Designing an antibody against a DUF5666 domain

The antibody covers a surface where strands bearing exposed tyrosines lie between acidic loops and the end of a helix. This surface belongs to a DUF5666 domain-containing protein from Ectothiorhodospiraceae, and the sequence may be just one domain of it.

Target: MRGTVTLFNSEDGVAAVETEHGEFTVLGIMDDDAVAVGDIITGDLESLDYQVMNNETRGVSLSVYVEDTELPLEEAEQKLQ

Starting antibody Fv: VH: QVQLQESGPGLVKPSETLSLTCTVSGFPVSLFSWHWVRQAPGKGLEWLGVIRSKDRTYYNTPFTSRLTISVDTSKNQFSLKLSSVTAADTAVYYCARLYGGNFDHWGQGTLVTVSS VL: EIVLTQSPDFQSVTPKEKVTITCRASQSVMLALHWYQQKPDQSPKLLIKHASTLASGIPSRFSGSGSGTDFTLTINSLEAEDAATYYCQQSFDSQKTFGQGTKLEIK

Backbone model:
Amino acid sequence: MRGTVTLFNSEDGVAAVETEHGEFTVLGIMDDDAVAVGDIITGDLESLDYQVMNNETRGVSLSVYVEDTELPLEEAEQKLQ
Amino acid sequence: QVQLQESGPGLVKPSETLSLTCTVSGFPVSLFSWHWVRQAPGKGLEWLGVIRSKDRTYYNTPFTSRLTISVDTSKNQFSLKLSSVTAADTAVYYCARLYGGNFDHWGQGTLVTVSS
Amino acid sequence: EIVLTQSPDFQSVTPKEKVTITCRASQSVMLALHWYQQKPDQSPKLLIKHASTLASGIPSRFSGSGSGTDFTLTINSLEAEDAATYYCQQSFDSQKTFGQGTKLEIK
């Protein structure tokens, strides 16, 4: 599944990814300097907890903690405050 | 910002149900995943379980038959019930937020003693 | 269940010394390992997240390293206030687990 990083809180290391379905997945990013807004992410964006995904834009693997999935934008924004 | 505070009885009789509440300030309780962790006197930390959005729960395997975690959004609280307690359940109980994969906020802890 | 084994269980330390604590996982947890400090009669406090990232407000004398199964917490110049018990914790599995703890005391 493919998604685009729409929001990123660099202090907490948490990103919101808009999926192909127009819903949002909130990820804790464990790798330093591994994402930016606009990056394309592939992986299991609809399963919780630890996942290994790919940042296609940067050509690297990501270790992520999937906090929540299938969120509306407003809820994803609140989680990144 | 985010503050967690445990409350409940400090003494519970064997075979009864231990019941604790965590009051959350700073964010709606529905927004994050909330965990219970305990620590027996002089011992290490033991994770008990989690409640997530949409009231989804997951419990540490030894506790699946005795543990219930629930949310009250109107009071901005989540709660622990542990049934059929014994002296082995005597511990300090912490509520905690897991965010981005780690426990970044903890309550102060409350001691629950199981004694006749 | 992923078992985390810390070493040492206990260490008596002198201020300004470098202190190293290890955590070994029974299987790979990749970067999903975190370190906490707990002082007597206090709740745990996050020190290091994701193996090596310093948590907000934590002094730079603390650092973490490792990935997979072998992890290290380092205190580069110990201060008296660092006397505490230190725990590692993994979030790789849905069943969260903690190490047994490492107690540091001031000599």

HC and LC mark the antibody's heavy and light chains, and residues without a prefix are the target's. Numbering is sequential along each chain. All structures and outcomes here are computed predictions, and real binding may differ.

1. LC F92, in CDR-L3, rests against Y50. What does LC F92M do? It is predicted to weaken binding greatly, and the antibody can no longer be placed reliably on the target. A flexible methionine probably cannot replace a flat ring against the tyrosine.

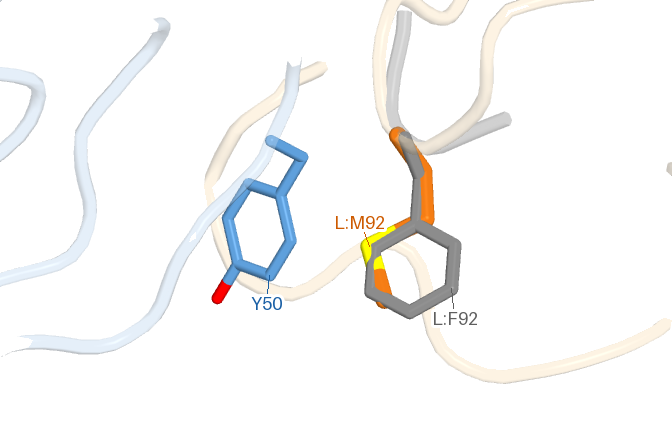
LC F92M beside target Y50, with the old side chain in gray, the new one in orange and the target in blue. The close-ups each come from a single predicted structure, whose polar contacts are dashed; the text follows the consensus of the predictions, so the two can differ.

2. HC L98 touches Y65, and LC H50 touches target M30. How does HC L98I + LC H50F fare? The pair is expected to hurt. Both contacts survive and the phenylalanine also reaches Y50 and Y65, but HC R52 loses its hydrogen bond to Y65 and LC A32 leaves target M30. Such losses may outweigh the added packing.

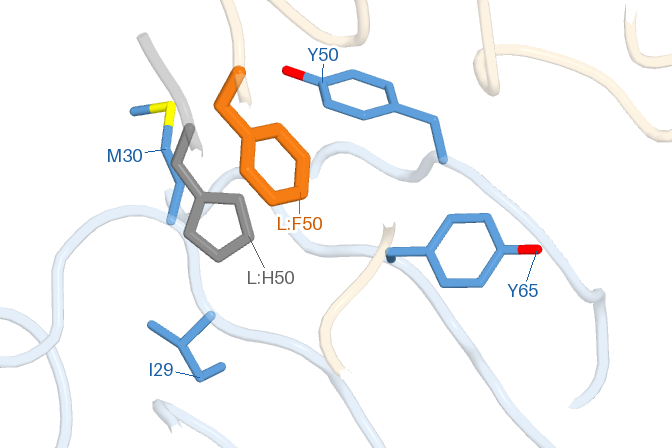
LC H50F with target I29, M30, Y50 and Y65.

3. What if LC F92W enlarges the ring that meets Y50? The predicted effect is strongly negative, with no dependable model of the complex. Since methionine also fares poorly, this site seems to need a particular size and shape as well as a hydrophobic side chain.

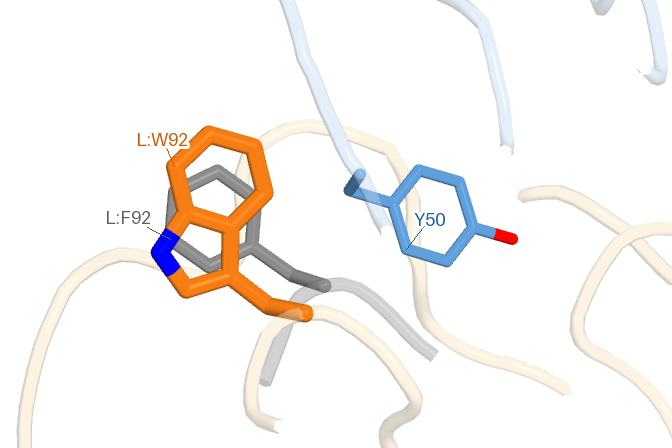
LC F92W beside target Y50.

4. HC F32 lies against K79 in the helix, and HC L98 against Y65. What follows from HC F32W + HC L98I? This design is expected to be a much weaker binder, and its position on the target is uncertain. Tryptophan may crowd the helix, but the two substitutions cannot be judged separately.

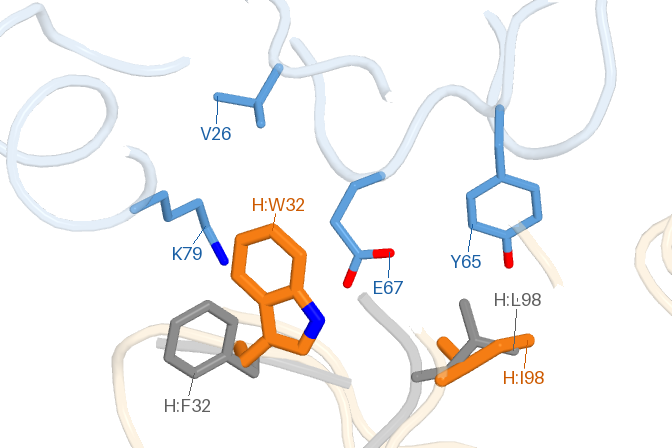
HC F32W + HC L98I with target Y65, E67 and K79.

5. HC Y99, in CDR-H3, contacts D12 and V14 and hydrogen-bonds to the K79 backbone. What happens with HC Y99L? It is predicted to be very harmful, leaving no trustworthy binding arrangement. Leucine lacks the ring and hydroxyl that probably let tyrosine bridge these parts of the target.

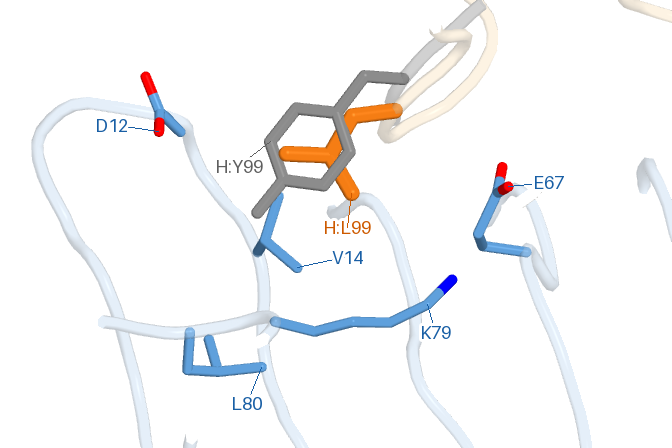
HC Y99L with target D12, V14, E67 and K79.

6. HC L31 touches Q78 and K79 and bonds to K79 through its backbone, while LC S94 hydrogen-bonds to D49. What is the effect of HC L31Y + LC S94H? It is expected to hurt badly. No clear complex emerges, so the cause is uncertain, though either larger side chain might fit poorly.

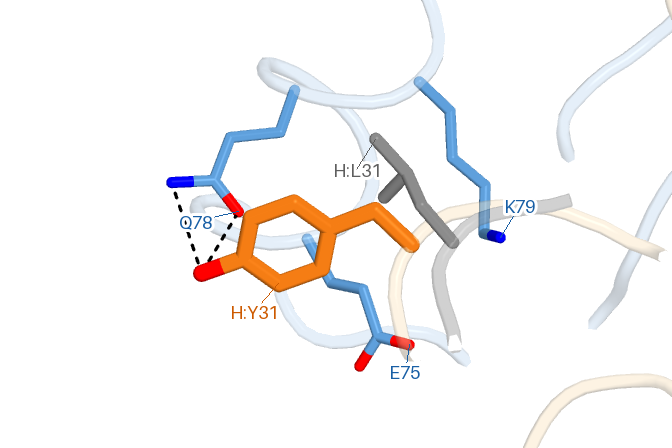
HC L31Y with target E75, Q78 and K79.

7. HC K54, in CDR-H2, has no stable partner, and LC M30, in CDR-L1, lies on Y50 and V52. How does HC K54R + LC M30D compare? It is predicted to strengthen binding and becomes the best design so far. The arginine forms a salt bridge with D68 and a hydrogen bond to the T69 backbone. The aspartate stays against Y50 and hydrogen-bonds to Y50 and S63, whose hydroxyls suit a carboxylate. Either set of polar contacts could explain the gain.

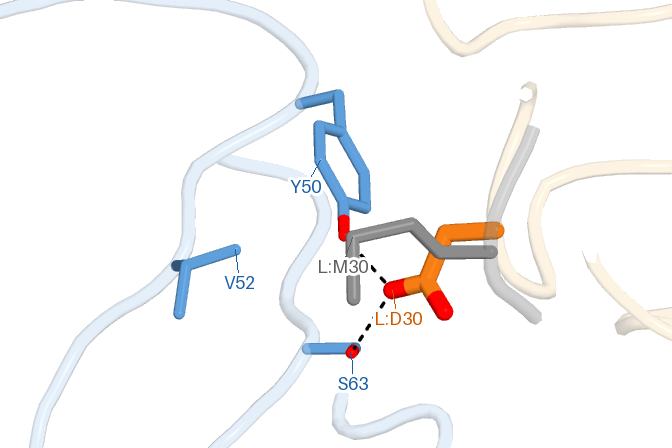
LC M30D with target Y50, V52 and S63.

8. HC G101, in CDR-H3, only grazes Y65. What does adding a methyl group with HC G101A do? It is expected to help and is carried forward. Alanine now sits against Y65, probably filling a small gap, and it may also steady the loop.

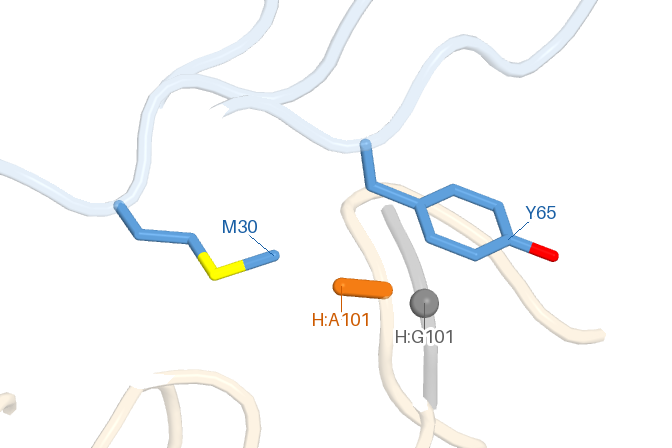
HC G101A with target M30 and Y65.

9. HC N102 makes no lasting contact, and LC F92 meets Y50. What comes of HC N102Y + LC F92Y? The predicted effect is negative, so neither is kept. HC Y102 gains a hydrogen bond to the D12 backbone, and LC Y92 still meets Y50. These contacts do not explain the decline.

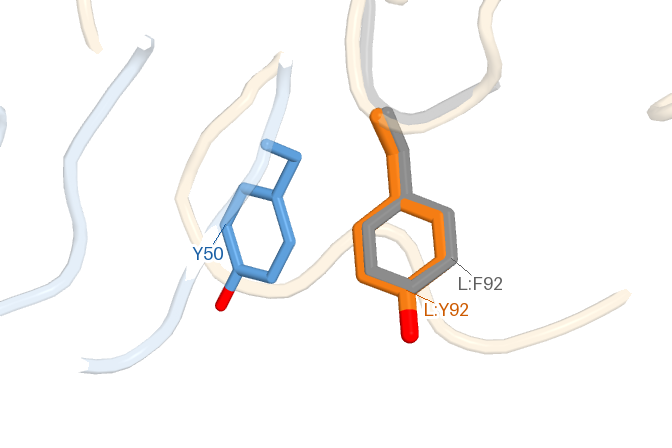
LC F92Y beside target Y50.

10. HC P28, in CDR-H1, has no consistent partner, while HC L98 rests on Y65. Does HC P28I + HC L98I change the picture? The pair is predicted to be helpful, and both join the best design so far. HC I28 brushes Q78 and HC I98 stays on Y65, though HC R52 loses its hydrogen bond there. The contacts offer little explanation. Replacing proline may let the loop settle differently, but neither substitution is tested alone.

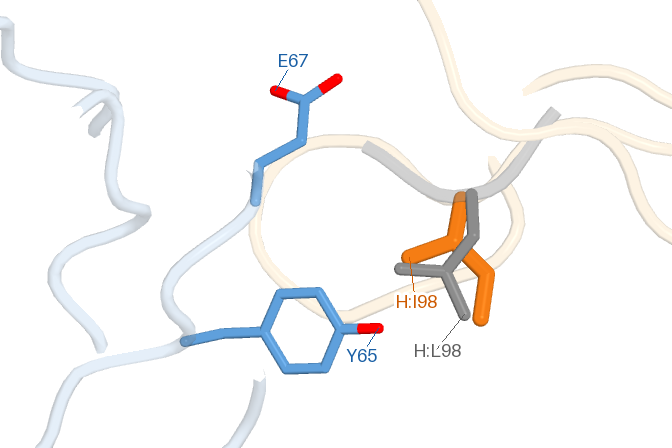
HC L98I with target Y65 and E67.

11. HC R54 forms a salt bridge with D68. What happens when HC R54K restores the lysine? The substitution is predicted to be harmless but no real improvement, so arginine stays. Lysine gives up the bridge and only skims T69 and E70. That bridge therefore seems dispensable, which points to LC M30D as the likelier source of the gain in trial 7.

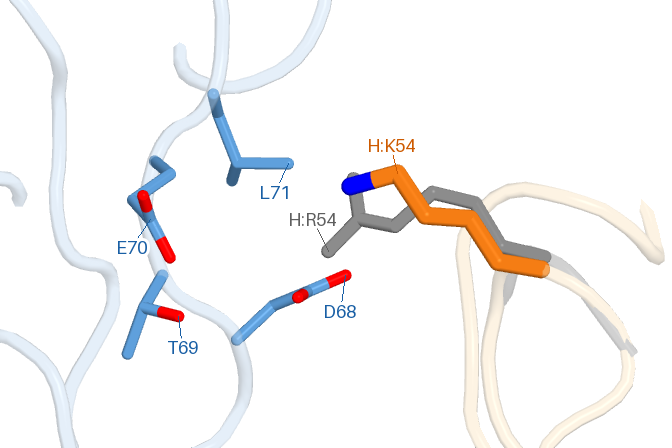
HC R54K with target D68, T69 and E70.

12. HC R56 also pairs with D68, and LC D30 hydrogen-bonds to Y50 and S63. How does HC R56K + LC D30I fare? It is expected to be a far weaker binder and is set aside. Lysine holds no steady contact, isoleucine touches Y50 without either hydrogen bond, and LC S94 loses its bond to D49. Lost polar contacts on either chain could be responsible.

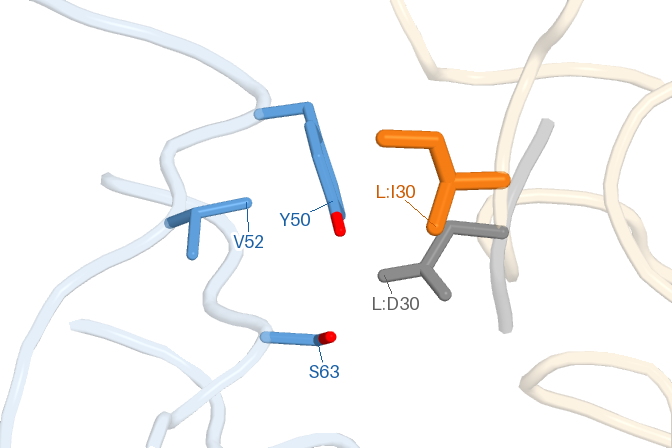
LC D30I with target Y50, V52 and S63.

13. HC F32 leans on K79, and LC D30 links Y50 and S63. What does HC F32W + LC D30Q do? It is predicted to weaken binding and is not kept. Tryptophan reaches E67 as well as K79, but HC Y99 loses its bond to the K79 backbone. Glutamine bonds to Y50 but not S63. Those missing hydrogen bonds may matter more than the new ones formed around E67.

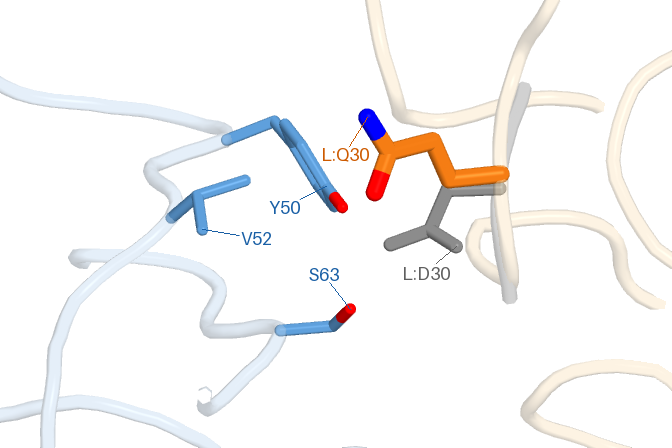
LC D30Q with target Y50, V52 and S63.

14. HC I28 lightly touches Q78, and HC F32 contacts K79. What results from HC I28T + HC F32M? The predicted effect is strongly negative. Threonine has no stable contact, methionine remains on K79, and HC R54 loses its salt bridge. As that bridge seemed dispensable in trial 11, a poorer fit of CDR-H1 against the helix is a more plausible cause.

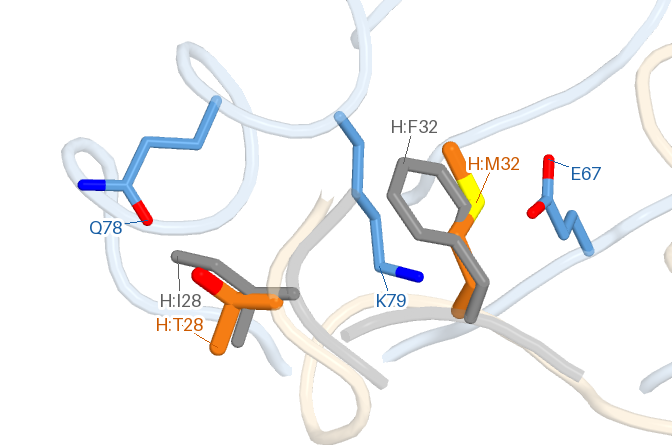
HC I28T + HC F32M with target E67, Q78 and K79.

15. HC R56 makes a salt bridge with D68, and LC H50 sits against target M30. What about HC R56W + LC H50Y? The pair is expected to hurt greatly. The new tyrosine touches target I29 and M30, but tryptophan finds no steady partner. Losing the charge pair with D68 is a likely cause, as it may be in trial 12, although neither trial isolates it.

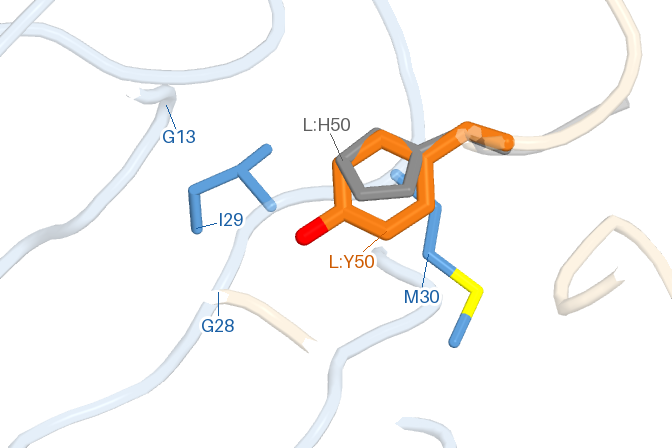
LC H50Y with target G28, I29 and M30.

The best design overall comes from trial 10 and carries HC P28I + HC K54R + HC L98I + HC G101A + LC M30D. It is expected to be a much stronger binder than the starting antibody, and its interface is modelled with confidence.

Final design: VH: QVQLQESGPGLVKPSETLSLTCTVSGFIVSLFSWHWVRQAPGKGLEWLGVIRSRDRTYYNTPFTSRLTISVDTSKNQFSLKLSSVTAADTAVYYCARIYGANFDHWGQGTLVTVSS VL: EIVLTQSPDFQSVTPKEKVTITCRASQSVDLALHWYQQKPDQSPKLLIKHASTLASGIPSRFSGSGSGTDFTLTINSLEAEDAATYYCQQSFDSQKTFGQGTKLEIK

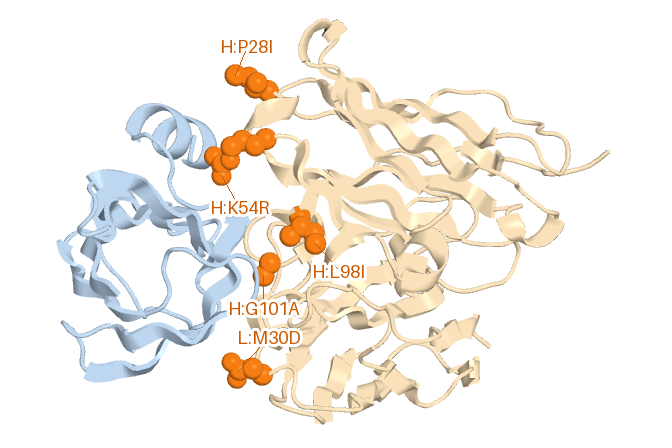
The whole final complex, with the target in pale blue, the antibody in pale orange and the side chains that differ from the start as orange spheres.

Against this target, the predictions favor closely fitted side chains around the two tyrosines. Y50 is best served by phenylalanine at LC 92 and, apparently, a short hydrogen-bond acceptor, aspartate, at LC 30, which also reaches S63. Y65 suits a small alanine at HC 101 beside an aliphatic residue at HC 98. Toward the helix, the favored design keeps tyrosine at HC 99 to span D12, V14 and K79, along with leucine at HC 31 and phenylalanine at HC 32.

The acidic residues call for positive or polar partners: HC R52, LC K96 and LC S94 for D49, and HC R56 and HC S53 for D68. HC 54 accepts either arginine or lysine. The predictions argue most directly against methionine or tryptophan at LC 92 and leucine at HC 99. Paired substitutions also suggest leaving HC F32, HC R56 and LC D30 alone, and avoiding bulkier aromatics that add contacts while disturbing existing hydrogen bonds.